# Designing a minibinder for Death-on-curing protein

The target is Death-on-curing protein from Alphaproteobacteria.

Target sequence: MTSKPDVEPVWLPVEEVRKLNAAEVADIGTGAVIADTGAIERALNRPRVLWHYHDERDVVRLACAHTLGLLEERPFGTGNLATGLATLMLFLEANGYRWTGPDGPVLSAYVRALANQRYTEEGLAESLRPDIFPT

Starting binder sequence: MTEAEVDAHFGRKNGALFADFTRRTAATGDEDEEFRLLDEHKEQHHKDRREYNRLMAEAKRAAQ

This is the structural model for those sequences.
């Protein structure tokens, strides 16, 4: 349990997630990247529903919900996995937490495990939680 | 151990564990094996993090 306050999290706007995807795919020259705004909105709504309607107060669990929402909705032509991870990390940072765990291939493997339903959303949260600290 | 020594010790363990994971997953093309290796890595890393937390708490008390 990384957070129990009733204070509503700082939510990421659609445009921040779009910027994260743009940064993730910048190297592949995607000058006509198509983004489905409605799909981004649905993905970002997932953690809001958990907070508002299911009383989810665990910031790590809410962060992982961003990743799962983006992986399920796949709003971008490419880079949905990488964007899902980046969105998770930005949400944590925006809410006063930092990631101190392994980088690169380990994080990619975690997101692929979620994408392949090897891990549940909760399972991912428990896997990441020991390395997430208040700022 | 001081706080700095605890950080260095954990850093070396993290580096070694990360390198081992990267090497072993590069040697396999099997996704099921990759996820098994991830679970193995996670179990050891979580053990190391618990030890880090214990040692860091001791170091901070000793510095008071």
């Amino acid at each position: 349990m990384t957070s129990k306050p009733d204070v509503e999290p700082v939510w990421l706007p659609v445009e921040e997630v779009r910027k994260l995807n743009a940064a993730e795919v910048a190297d592949i020259g995607t000058g006509a990247v198509i983004a489905d705004t409605g799909a981004i909105e649905r993905a970002l709504n997932r953690p809001r529903v958990l907070w508002h309607y299911h009383d989810e107060r665990d910031v790590v669990r809410l962060a992982c919900a961003h990743t799962l929402g983006l992986l399920e909705e796949r709003p971008f032509g490419t880079g949905n996995l990488a964007t899902g991870l980046a969105t998770l990390m930005l949400f944590l940072e925006a809410n006063g937490y930092r990631w101190t765990g392994p980088d690169g291939p380990v994080l990619s493997a975690y997101v692929r495990a979620l994408a392949n339903q090897r891990y549940t959303e909760e399972g991912l949260a428990e896997s990441l939680r020991p390395d997430i600290f208040p700022t | 151990m001081t706080e700095a020594e605890v950080d260095a010790h954990f850093g070396r363990k993290n580096g070694a564990l990360f390198a081992d994971f990267t090497r072993r997953t590069a040697a396999t093309g099997d996704e099921d094996e990759e996820f098994r290796l991830l679970d193995e890595h996670k179990e050891q890393h979580h053990k190391d993090r618990r030890e880090y937390n214990r040692l860091m708490a001791e170091a901070k008390r000793a510095a008071q």

All structures and binding effects described here are predicted by computation, not measured.

## The first helix and the edges of the interface

The first trial mutates binder threonine 25 to alanine, and predicted affinity falls sharply. Neither side chain holds a lasting contact with the target, but binder Phe18, also on the first helix, loses its packing against target Pro105 and Val106. Thr25 may therefore help position that helix. The starting design remains the running best.

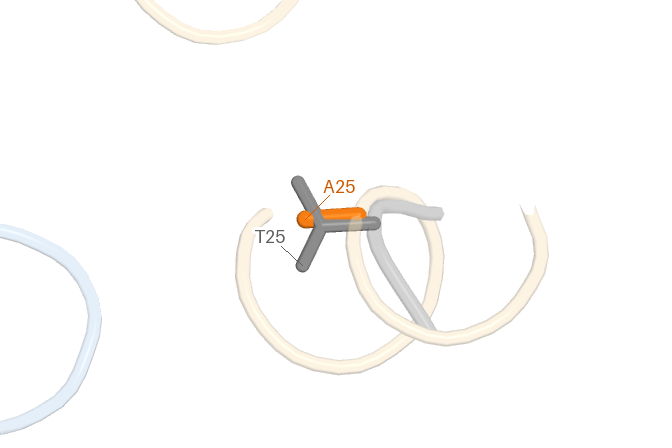
Threonine 25 to alanine, with the old side chain gray and the new one orange; target residues, blue in close-ups, are too distant to appear here. The close-ups each come from a single predicted structure, whose polar contacts are dashed; the text goes by what most predictions agree on, which may be fewer bonds.

Trial 2 changes binder phenylalanine 21 to alanine, which the calculation strongly disfavors. The ring covers a hydrophobic patch made of target Pro105, Val106 and Ala109, and without it the binder cannot be placed reliably. A methyl group is probably too small to cover that surface.

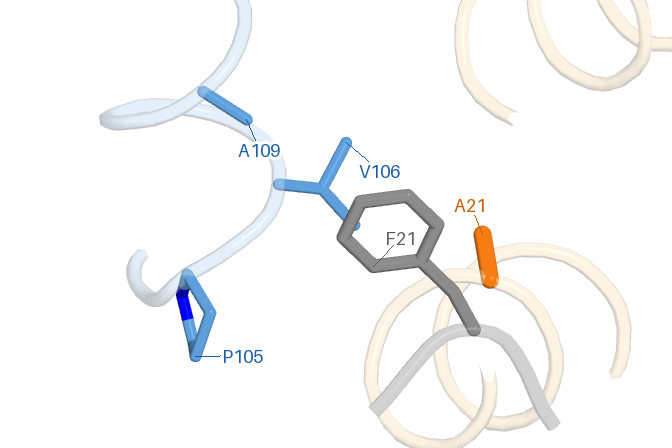
Phenylalanine 21 to alanine, beside target Pro105, Val106 and Ala109.

In trial 3, binder arginine 36 to methionine gives a poorer predicted binder. Arg36, on the second helix, only grazes target Arg118, and methionine makes no persistent contact. So small a difference at the interface does not explain the loss.

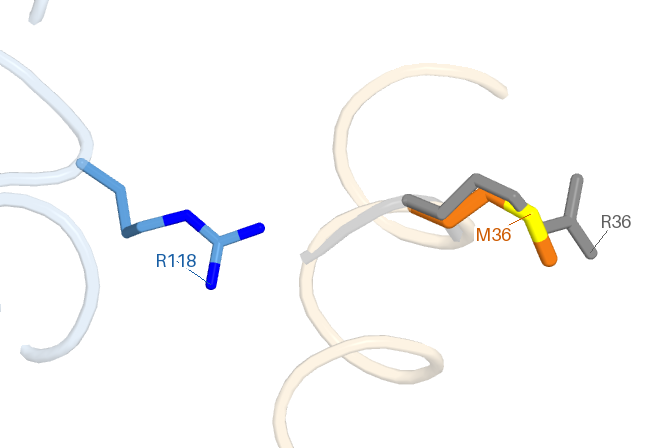
Arginine 36 to methionine, near target Arg118.

Trial 4 takes binder threonine 22 to leucine, and the variant underperforms badly in silico. Thr22 just reaches target Pro105 from the first helix, whereas the leucine variant has no well-defined binding mode. There may be too little room for the larger side chain.

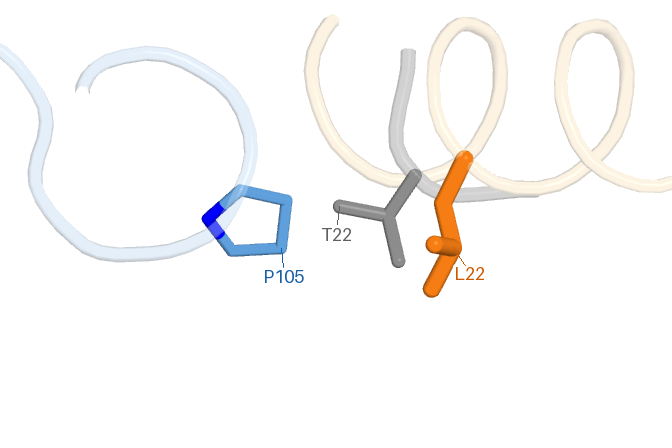
Threonine 22 to leucine, next to target Pro105.

## Along the face of the second helix

Trial 5, still built on the starting design, mutates binder histidine 46 to tyrosine. Predicted affinity falls steeply. His46 hydrogen-bonds to the backbone of target Ser127 and rests against that residue and Pro130. With tyrosine, no convincing complex emerges, perhaps because its hydroxyl lies too far out to replace the bond from the histidine ring.

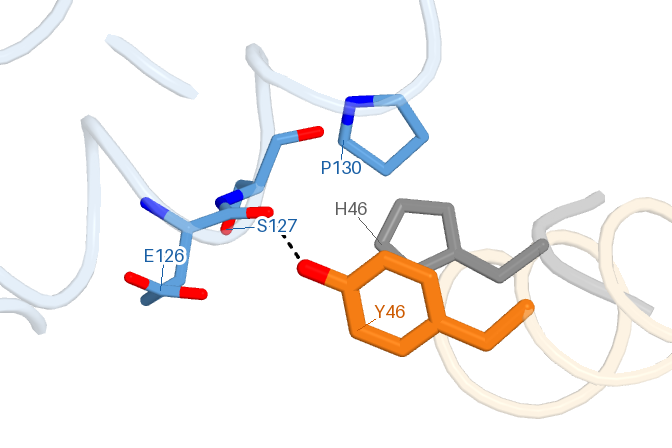
Histidine 46 to tyrosine, with target Glu126, Ser127 and Pro130.

Binder leucine 38 to alanine, in trial 6, makes a much poorer predicted binder. Leu38 sits in the middle of the interface against target Ala109, Tyr110 and Tyr119, and the alanine variant's placement is uncertain. Aromatic rings are natural partners for a branched hydrocarbon, and trimming it probably leaves a cavity.

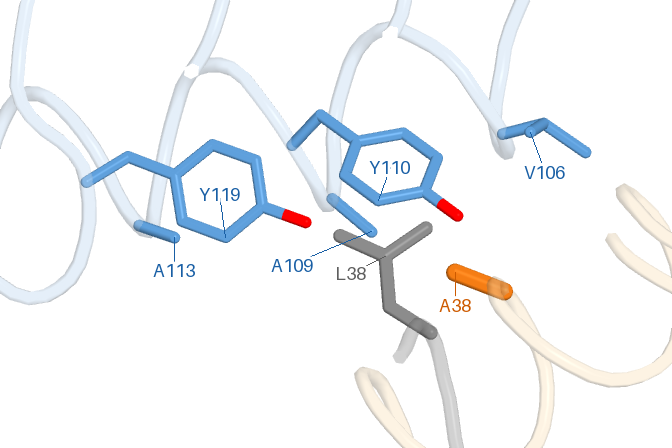
Leucine 38 to alanine, among target Val106, Ala109, Tyr110, Ala113 and Tyr119.

Trial 7 changes binder histidine 45 to lysine and is heavily disfavored by the calculation. His45 lies against target Pro102 and Asp131 and hydrogen-bonds to the aspartate. Lysine forms a salt bridge with Asp131 but leaves Pro102 for Pro130. Binder His46 and Arg49 gain hydrogen bonds to the target backbone, while binder Lys42 loses its bonds to target Tyr119 and Ser127, and binder Phe35 parts from target Asn116. The new charge pair seems to come at the expense of the middle of the interface.

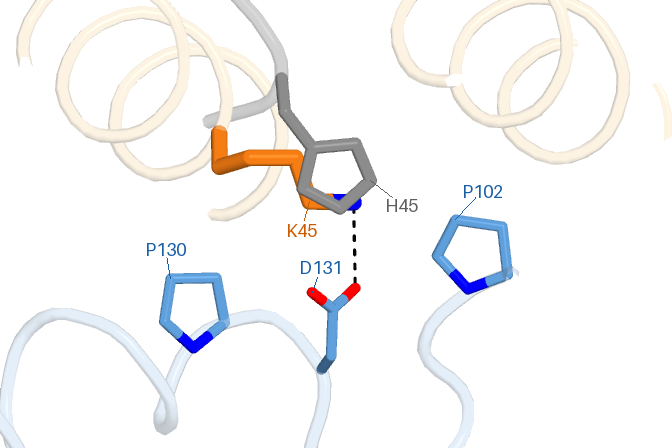
Histidine 45 to lysine, with target Pro102, Pro130 and Asp131.

Trial 8 takes the same histidine 45 to tyrosine, and predicted affinity falls a long way. No dependable bound structure is found in place of the one in which histidine meets target Pro102 and Asp131. Together with the lysine result, this suggests that the site suits a compact, polar ring.

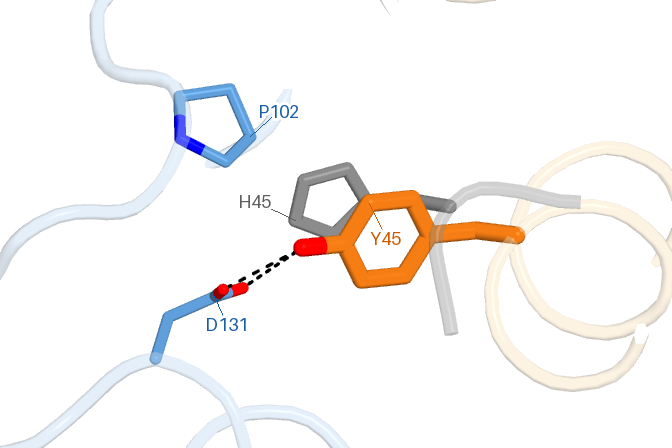
Histidine 45 to tyrosine, beside target Pro102 and Asp131.

Trial 9 combines binder glutamate 34 to tyrosine with histidine 46 to methionine, and the pair greatly underperforms in silico. Tyr34 leans on target Ala109 and Arg112 but gives up the salt bridge to that arginine. Met46 loses the hydrogen bond to the target Ser127 backbone and only brushes Glu126 and Pro130. Binder Lys42, His45 and Arg49 also shed contacts. Lost polar pairing is a plausible cause, although the two mutations cannot be judged separately.

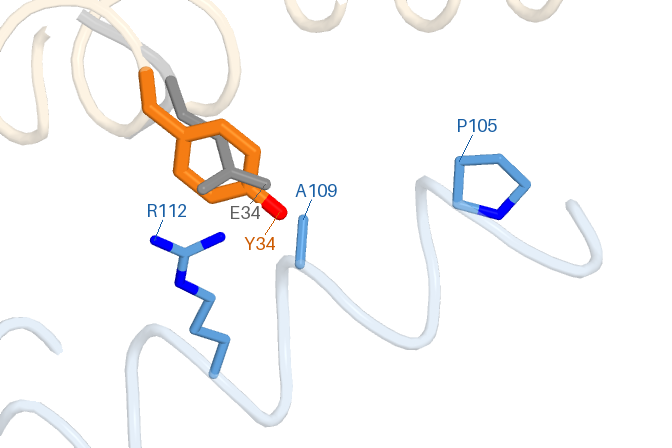
Glutamate 34 to tyrosine, with target Pro105, Ala109 and Arg112.

With binder lysine 42 to serine, trial 10 yields a far poorer predicted binder. Lys42 lies along target Tyr110 and Ser127 and hydrogen-bonds to Tyr119 and Ser127. Serine is presumably too short to do both jobs, and the variant settles into no clear position. The starting design is still the running best.

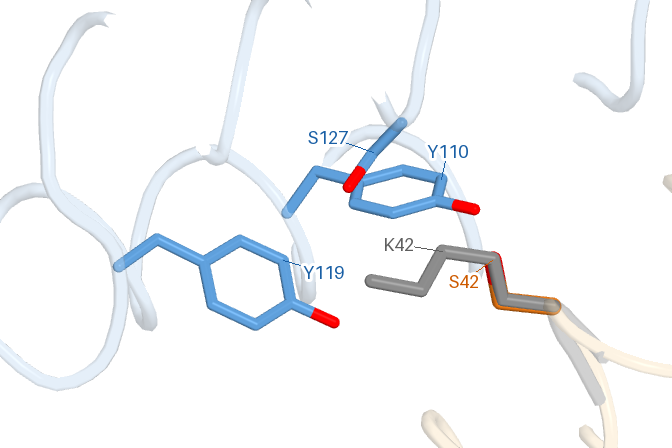
Lysine 42 to serine, with the variant overlaid on the earlier design's pose, beside target Tyr110, Tyr119 and Ser127.

## Around target Tyr119 and Val106

Trial 11 mutates binder aspartate 39 to glutamate, and predicted affinity rises. Asp39 forms a salt bridge with target Arg118 and a hydrogen bond with Tyr119. Glutamate gives up the bridge but keeps the hydrogen bond and now also lies against the tyrosine. Binder Phe35 gains contact with Tyr119 too, while leaving target Arg112 and Asn116. Binder Glu34 reaches target Ala109, and binder Arg49 slips off target Pro130.

The extra methylene appears to allow a closer fit around Tyr119 that outweighs these losses. This variant becomes the running best.

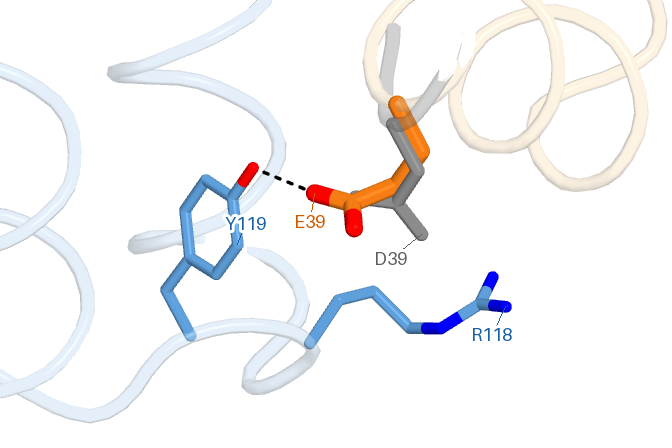
Aspartate 39 to glutamate, with target Arg118 and Tyr119.

Trial 12 changes binder histidine 41 to phenylalanine, which outperforms the running best in silico. His41 contacts only target Val106, whereas phenylalanine spans Val106 and Pro102. Histidine makes no hydrogen bond to the target here, so a larger, nonpolar ring probably matches this surface better. Binder Phe18 also picks up target Pro102, and binder Arg49 settles against target Pro130 and Phe133. Phe41 is carried forward with Glu39.

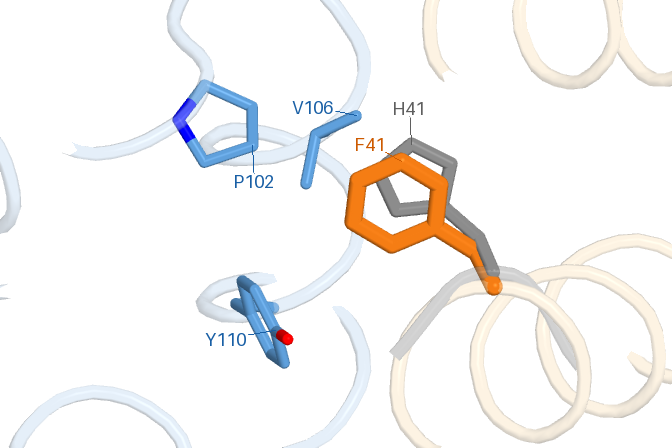
Histidine 41 to phenylalanine, near target Pro102, Val106 and Tyr110.

In trial 13, binder lysine 42 to glutamine is strongly disfavored by the calculation. Glutamine keeps the hydrogen bonds to target Tyr119 and Ser127 but loses the packing against Tyr110, and binder Glu39 disengages from Tyr119. Read alongside the serine trial, this implies that hydrogen bonding alone is not enough. Lysine's long hydrocarbon stem probably matters, and its positive charge may help hold Glu39 in place. Lys42 stays.

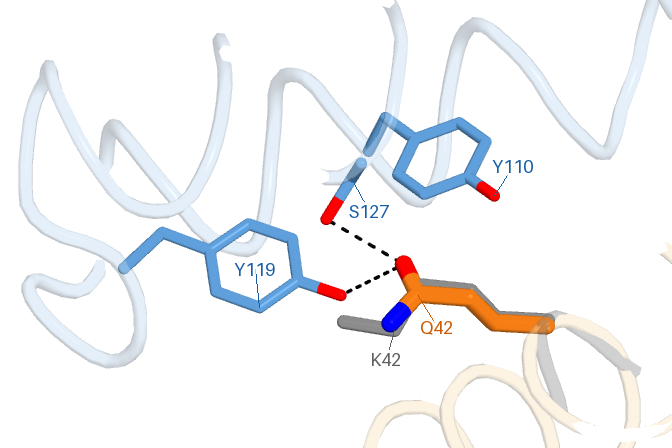
Lysine 42 to glutamine, with target Tyr110, Tyr119 and Ser127.

## The rim at target Arg118 and the binder's first helix

Trial 14 takes binder aspartate 32 to tyrosine, and predicted affinity is essentially unchanged. In the running best, Asp32 forms a salt bridge with target Arg118 from near the start of the second helix. Tyrosine rests against the arginine instead, apparently an even trade, and is not kept.

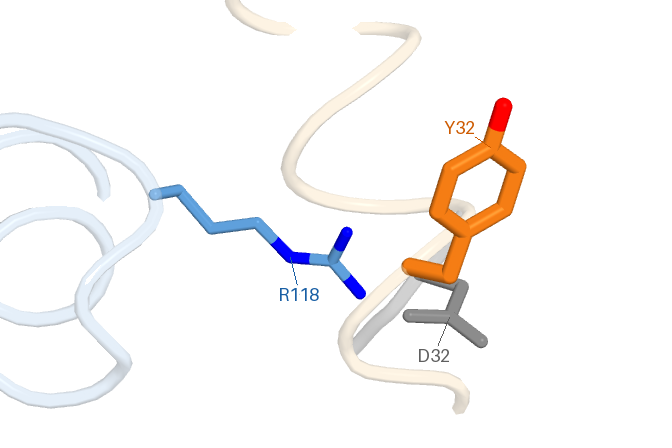
Aspartate 32 to tyrosine, beside target Arg118.

Trial 15 tests aspartate 32 to leucine at the same binder position, and the calculation is again roughly indifferent. Leucine makes only glancing contact with target Arg118, so neither the salt bridge nor the aromatic contact seems to add much, perhaps because water competes at this edge. The running best keeps Asp32.

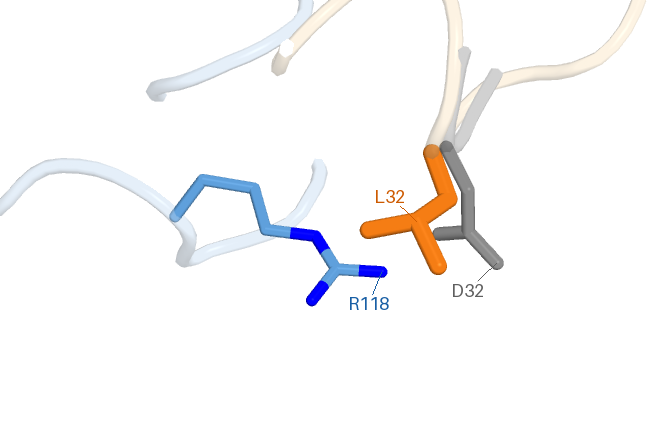
Aspartate 32 to leucine, beside target Arg118.

Trial 16 pairs binder histidine 9 to glutamine with phenylalanine 18 to serine, giving a better predicted binder. Position 9 has no stable target contact before or after. Phe18 covers target Pro102, Asp103, Pro105 and Val106, while serine merely skims Pro102 and Val106. Farther away, binder Arg49 gains packing against target Asp131.

These contacts do not readily explain the gain, and neither mutation can be credited alone. Binder Phe41 already covers Pro102 and Val106, which may make the ring at position 18 dispensable. Both mutations are kept.

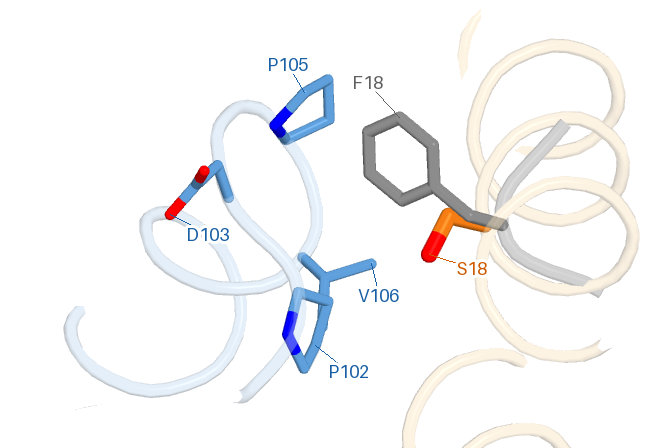
Phenylalanine 18 to serine, with target Pro102, Asp103, Pro105 and Val106.

## The whole interface

The overall best design carries histidine 9 to glutamine, phenylalanine 18 to serine, aspartate 39 to glutamate and histidine 41 to phenylalanine. It is a far better predicted binder than the start, and its interface is modelled with confidence.

Final binder sequence: MTEAEVDAQFGRKNGALSADFTRRTAATGDEDEEFRLLEEFKEQHHKDRREYNRLMAEAKRAAQ

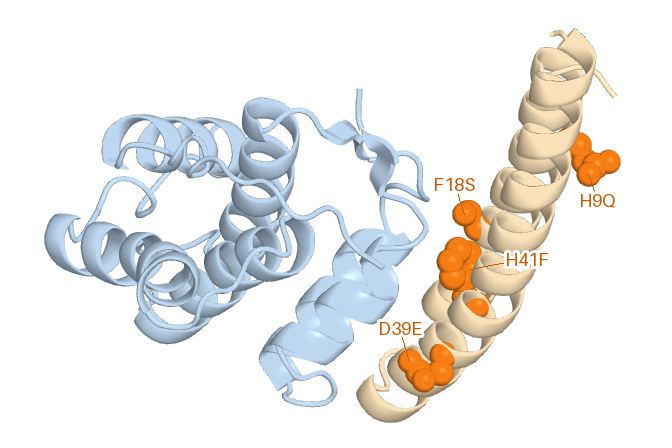
The final complex, with the target pale blue, the binder pale orange and the side chains that differ from the start shown as orange spheres.

The predictions favor a binder that covers the target's nonpolar surface with substantial hydrophobic side chains. Binder Phe21 lies over target Pro105, Val106 and Ala109, binder Leu38 meets target Ala109, Tyr110 and Tyr119, and binder Phe41 spans target Pro102 and Val106.

Beside these, they favor polar side chains of particular reach and shape: glutamate at binder position 39 for target Tyr119, lysine at 42 for target Tyr110, Tyr119 and Ser127, and histidines at 45 and 46 for target Asp131 and the Ser127 backbone. Binder Glu31, Glu34, Phe35 and Arg49 also line the interface, although no trial isolates their contributions. Position 32 tolerates acidic, aromatic and aliphatic residues alike.

The calculations argue against shrinking binder Phe21, Leu38 or Lys42, against putting tyrosine in place of His45 or His46, and against assuming that peripheral residues such as Thr22, Thr25 and Arg36 are free to change. On this target, a close fit that preserves the central contacts appears to count for more in predicted affinity than an added salt bridge.